User: Which surface of the target does this minibinder cover? The target is an N-acetyltransferase domain-containing protein from Bacillales, possibly just one domain of it.

Target: MEYHFVTKLSESQIEQLEKMFQVEWWTKGREFGDIKMMIENSDTIIGCCDPSNNELIGFTRVLTDYVYKAFIFDVIVKEPYRGKNLGRVLIDFVLETPSLQKVKHFELYCLPEMVSFYKKWDFSEELGELTFMRKVRK

Starting binder: MKEVKKKERLRLTREEARKKLRELYNKPGFEVLEMSFKVIDDKAYLVWLVQFYDEETGEIIQIEMFIYLWDYDN

Reply: It covers the target's N-terminal strand, a helix carrying V89, D92, F93 and E96, and the following loop around P98. The binder's second strand pairs with that target strand, while its helix reaches the acidic residues and the loop. All structures and outcomes here are computed, not measured in experiments. Each variant is compared with the template, the best design so far.

User: Binder F37, on the second strand, makes a backbone hydrogen bond with target Y3 and packs against F5 and V89. What does F37->K do?

Reply: It is expected to hurt, and the variant has no reliable predicted pose. A charged lysine is probably a poor substitute for a ring between hydrophobic side chains.

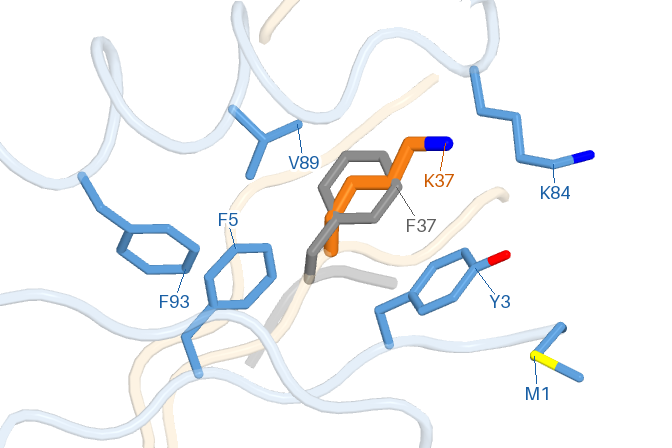
F37->K near target Y3, F5 and V89, with the old side chain gray, the new one orange and target residues blue. Here and below, any dashes link polar atoms that lie close in one sampled model; the text follows the consensus of the predictions, so the two can differ.

User: Y25, in the binder's helix, rests on target P98 and S99. How about Y25->W?

Reply: Computed binding is about unchanged. Tryptophan keeps P98 but leaves S99, so the larger ring seems to offer no advantage.

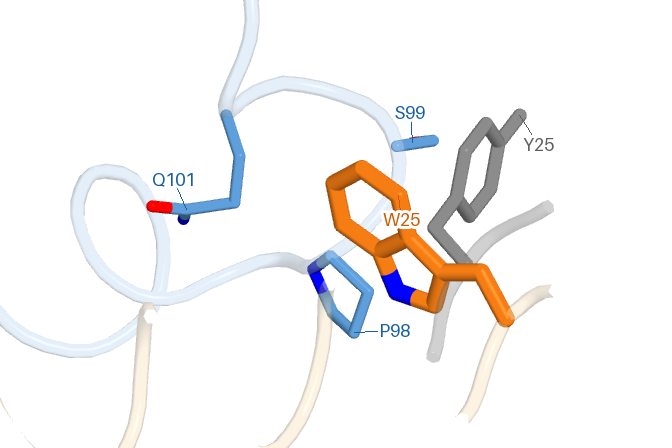
Y25->W with target P98, S99 and Q101.

User: What about V32->Y with W48->L? Binder V32, on the second strand, grazes target P98, and W48, on the third, covers F93, E96, T97 and P98.

Reply: The pair is computed to be unfavorable. Y32 packs against target P98, but L48 reaches only F93, and binder F30 loses P98. The smaller leucine may leave this patch underfilled, though neither mutation is tested alone.

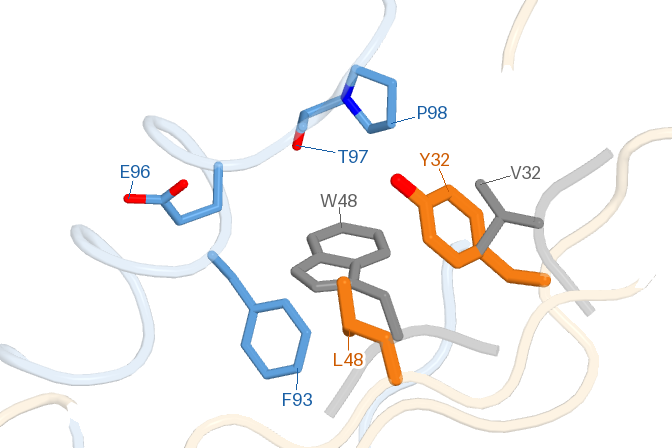
W48->L and V32->Y with target F93, E96, T97 and P98.

User: Consider S36->D, F37->L and L46->V. Binder S36 brushes target Y3, F5 and F93, F37 sits on F5 and V89, and third-strand L46 lies against D92, F93 and E96.

Reply: That is a large predicted loss, with no dependable pose. Shrinking both hydrophobic side chains while adding a nearby charge plausibly undermines the center of the interface.

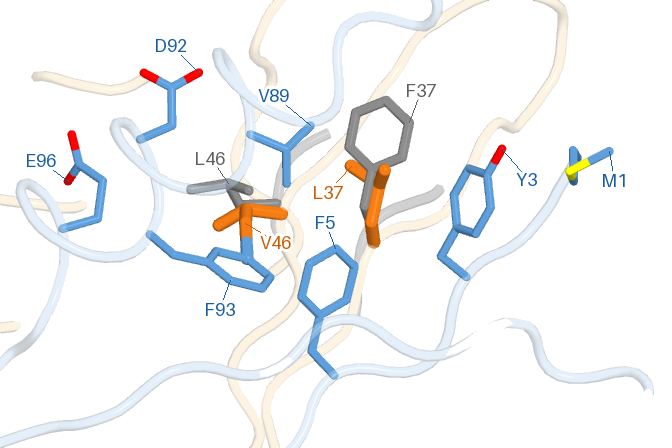
F37->L and L46->V with target F5, V89, D92, F93 and E96.

User: And F30->Y, M35->G and L46->K? Binder F30, in a loop, touches target P98. M35 pairs its backbone with F5 and packs on F5, T7 and F93, and L46 also meets F93.

Reply: This variant is expected to be a much weaker binder, and its placement is uncertain. Glycine removes a packing side chain and may loosen the strand, while lysine brings charge beside target F93. Either could contribute.

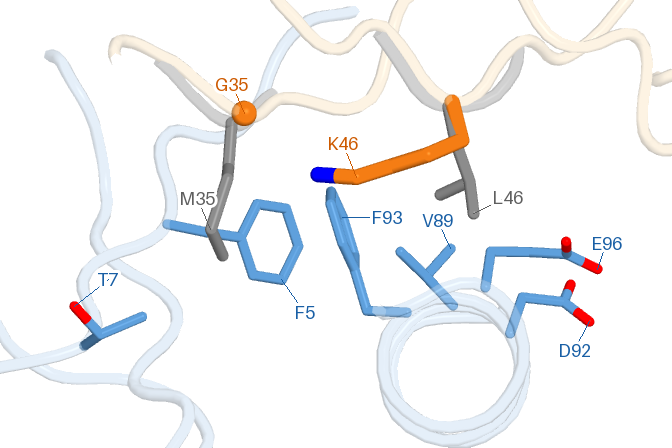
M35->G and L46->K laid onto the template's pose, with target F5, T7, D92, F93 and E96.

User: What happens with M35->F, L46->I and L69->P? The first two flank target F93, and binder loop residue L69 touches D92.

Reply: Computed binding goes down, again without a trustworthy pose. The replacements are all nonpolar, so side-chain shape or proline's backbone restriction may be responsible.

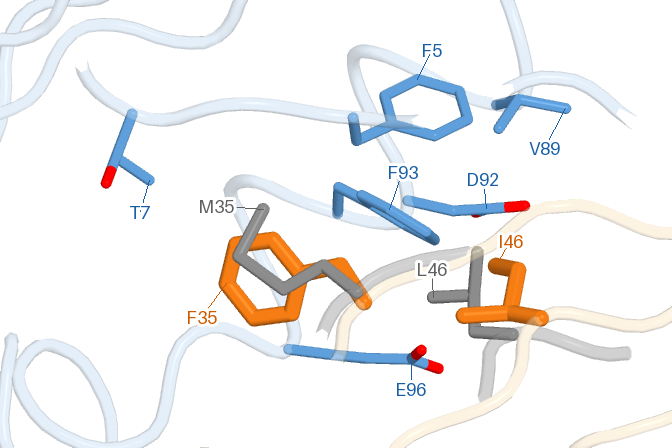
M35->F and L46->I with target F5, T7, F93 and E96.

User: L21, in the binder's helix, packs against target P98. What about L21->F?

Reply: It is expected to help, and this variant becomes the template. F21 still contacts P98, so the benefit probably comes from fit: a flat aromatic face stacks well against a proline ring.

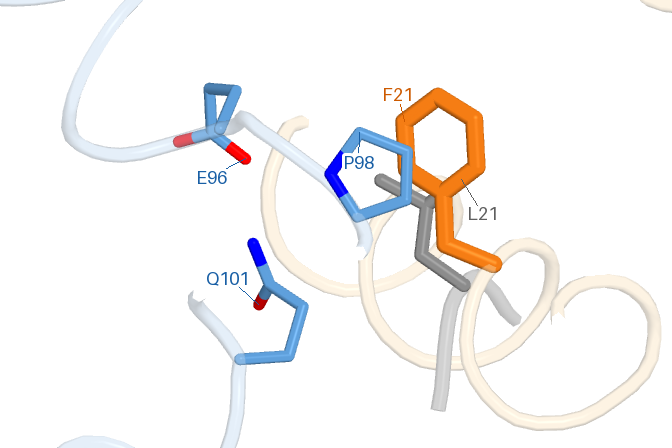
L21->F with target E96, P98 and Q101.

User: How do M35->D, K38->A and Y72->R fare? Binder M35 sits on target F5, T7 and F93, and K38 on E2. Y72, near the binder's end, touches M1 and hydrogen bonds to the K84 backbone.

Reply: They are computed to be strongly unfavorable. D35 keeps only target F93 and loses the backbone bond to F5, while A38 and R72 hardly reach their partners. Binder V39 also loses its backbone bond to M1. Aspartate suits neither strands nor hydrophobic patches, so it may help unravel the pairing.

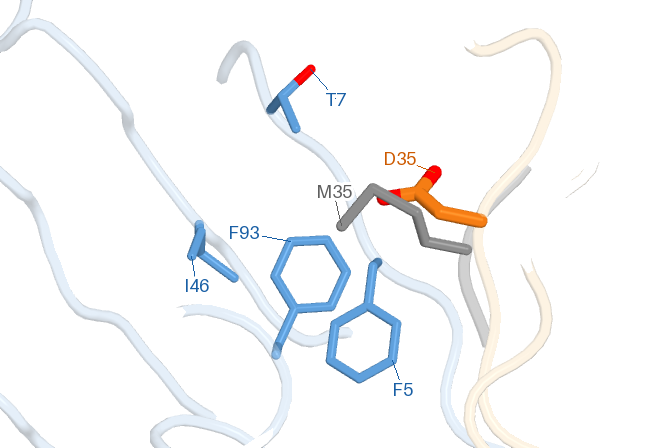
M35->D with target F5, T7, I46 and F93.

User: Suppose Y72->R comes with F37->K, replacing the binder rings on target M1 and on F5 and V89?

Reply: The result is a predicted loss. K37 keeps the backbone bond to target Y3 and touches V89, but gives up F5. R72 has no lasting contact, and binder V39 lets go of M1. Lysine can apparently maintain strand pairing here without replacing the ring's packing.

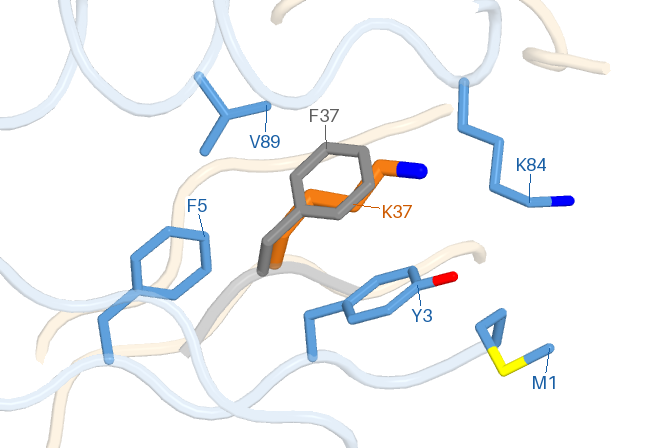
F37->K with target M1, Y3, F5, K84 and V89.

User: I63, on the binder's fourth strand, has no persistent target contact. What does I63->K change?

Reply: The mutation is predicted to be neutral. Lysine makes no steady contact either, which probably explains the tolerance.

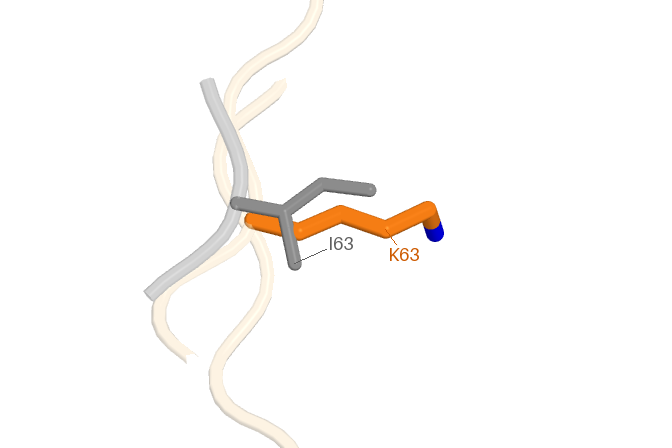
I63->K, with no target residue close enough to draw.

User: What about K38->A and L69->N, where the binder touches target E2 and D92, respectively?

Reply: Together they are expected to hurt. N69 gains a hydrogen bond to target D92, but A38 loses E2, binder V39 leaves M1, and binder R18 loses its salt bridge to E96. The new bond apparently cannot offset those losses.

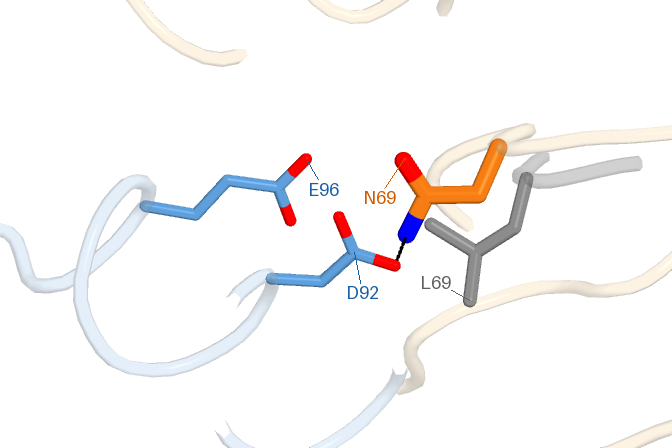
L69->N with target D92 and E96.

User: Binder F30 lies against target P98. How does F30->V do?

Reply: Computed binding goes down. Valine no longer holds contact with P98, probably because it is too short to reach from this loop.

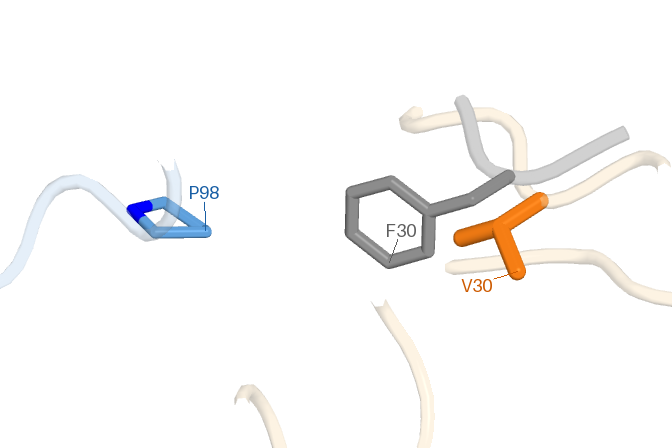
F30->V with target P98.

User: And K38->E with L69->V, again replacing the binder's contacts with target E2 and D92?

Reply: No real change is predicted. V69 still packs against target D92, while E38 only skims M1. Binder V39 and Y72 both lose M1, which suggests that this end of the strand pairing is not essential by itself.

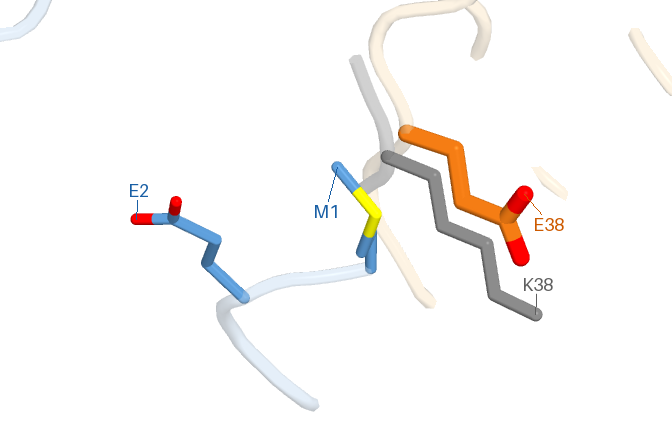
K38->E with target M1 and E2.

User: Consider R14->T, M35->R and F37->Y. R14, in the binder's helix, forms salt bridges with target D92 and E96, and the other two flank F5.

Reply: This is expected to be a weaker binder. R35 preserves methionine's contacts, and Y37 keeps phenylalanine's while adding target L86. T14 barely reaches E96, making the lost salt bridges a likely cause, though charge at position 35 could also cost something.

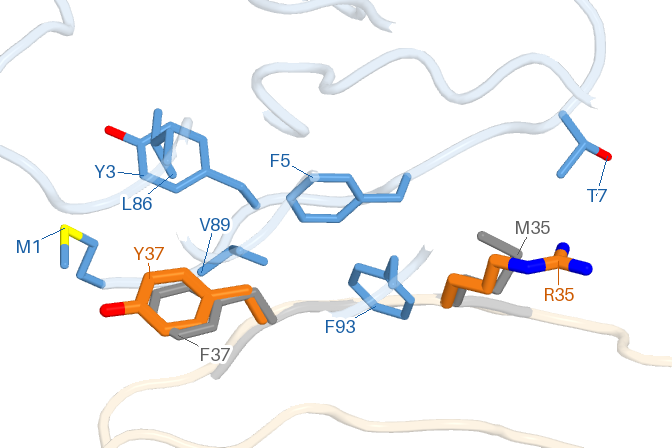
F37->Y and M35->R with target Y3, F5, T7, L86, V89 and F93.

User: What about R14->N, Y25->W and M35->Q? The old binder residues meet target D92 and E96, P98 and S99, and F5, T7 and F93, respectively.

Reply: They bring a large predicted loss. N14 hydrogen bonds to target E96 but forms no salt bridge, W25 leaves S99, and Q35 leaves T7. Since Y25->W alone is neutral in the earlier template, suspicion falls on the missing charge and the more polar residue at 35.

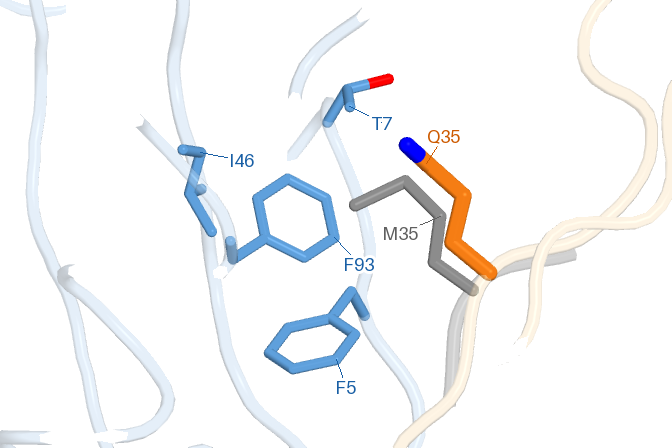
M35->Q with target F5, T7, I46 and F93.

User: How about R14->E, F30->L and F37->K, changing the binder's partners for the target's acidic pair, P98, and F5 and V89?

Reply: Computed binding drops sharply, and no convincing pose emerges. Glutamate would likely repel target D92 and E96, on top of the loss of both aromatic rings.

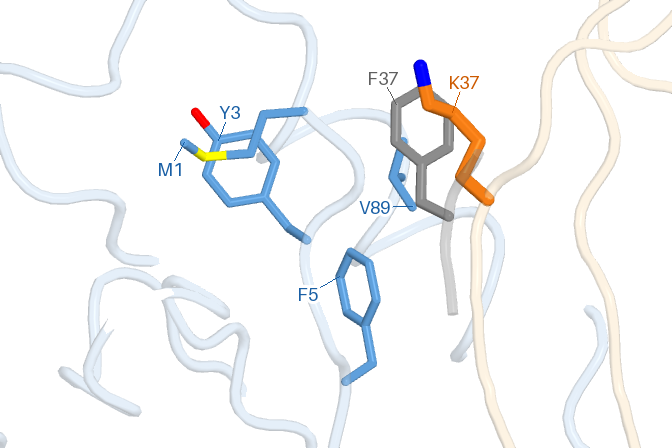
F37->K with target M1, Y3, F5 and V89.

User: Within the binder's helix, what do R14->F and F21->A do to its hold on target D92, E96 and P98?

Reply: They are expected to hurt badly. F14 packs against target D92 and E96 but cannot pair with their charges. A21 still touches P98, presumably over much less surface. Both changes may contribute.

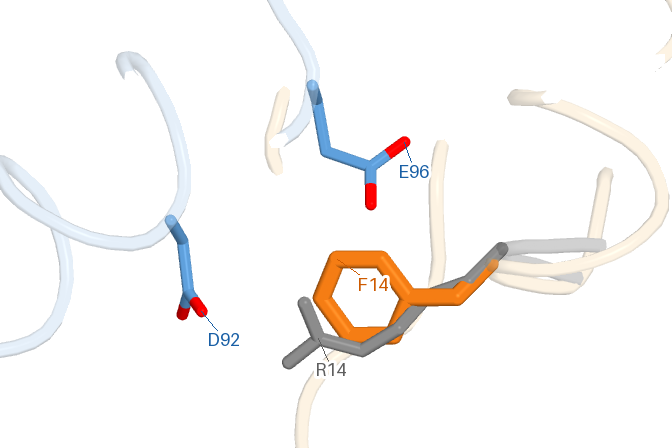
R14->F with target D92 and E96.

User: What about N26->F, S36->V and W48->F? N26, in the binder's helix, has no steady partner. S36 now touches target H4, and W48 covers F93, E96, T97 and P98.

Reply: The combination is computed to be favorable and becomes the template. F26 reaches target K102, V36 packs against E2 and H4, and binder V32 settles onto P98. F48 keeps F93 and E96. Valine's preference for strands and a retained ring at 48 may both help, but the credit cannot be divided.

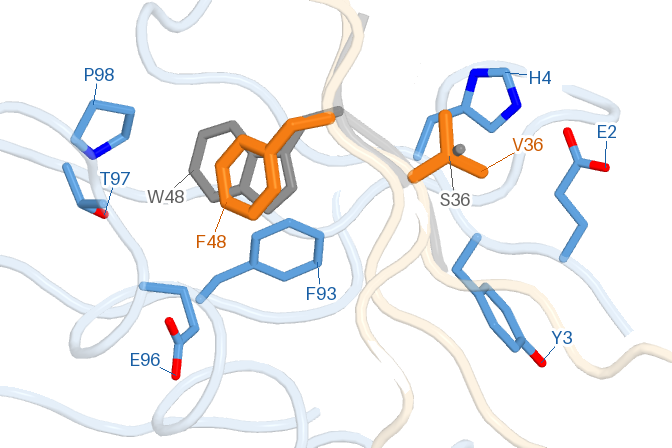
W48->F and S36->V with target E2, H4, F93, E96, T97 and P98.

User: And M65->I with W70->P? M65, on the binder's fourth strand, has no stable target contact, while loop residue W70 packs against target N85, R88 and V89.

Reply: This is a large predicted gain, and the variant becomes the template. Neither new residue steadily touches the target, but their neighbors shift. Binder I67 packs against target E96 and D71 gains a backbone hydrogen bond to R88, while L69 leaves D92 and Y72 leaves M1. Y72 now covers N85, R88 and V89 and hydrogen bonds to D92. Proline may redirect the binder's tail, although the two mutations are not separated.

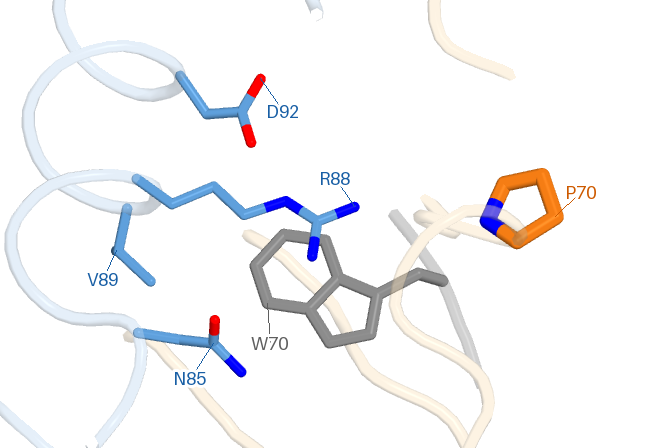
W70->P with target N85, R88, V89 and D92.

User: Which design is best overall?

Reply: It is that variant, carrying L21->F, N26->F, S36->V, W48->F, M65->I and W70->P. It has a confidently predicted interface and is expected to be a much stronger binder than the starting design.

Final binder: MKEVKKKERLRLTREEARKKFRELYFKPGFEVLEMVFKVIDDKAYLVFLVQFYDEETGEIIQIEIFIYLPDYDN

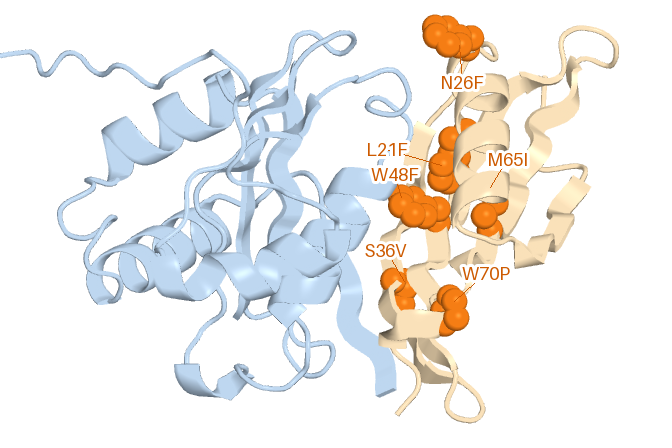
The final complex, with the target pale blue, the binder pale orange and side chains that differ from the start as orange spheres.

User: So what does this target want from a binder?

Reply: The predictions favor a strand paired with target Y3 and F5, with hydrophobic side chains covering F5, V89 and F93: binder M35, F37, L46 and an aromatic at 48. Target P98 suits a cluster of rings, here binder F21, Y25 and F30. Target D92 and E96 call for positive charge, supplied by binder R14 and, at E96, R18. Every variant replacing R14 is a predicted loss, though each carries other mutations too.

The models also favor a tail with P70, introduced alongside I65, that places binder D71 in a salt bridge with target R88 and Y72 along the helix. They disfavor lysine at binder position 37, short side chains facing target P98, and combinations that put glycine or polar residues at 35 or shrink or charge position 46.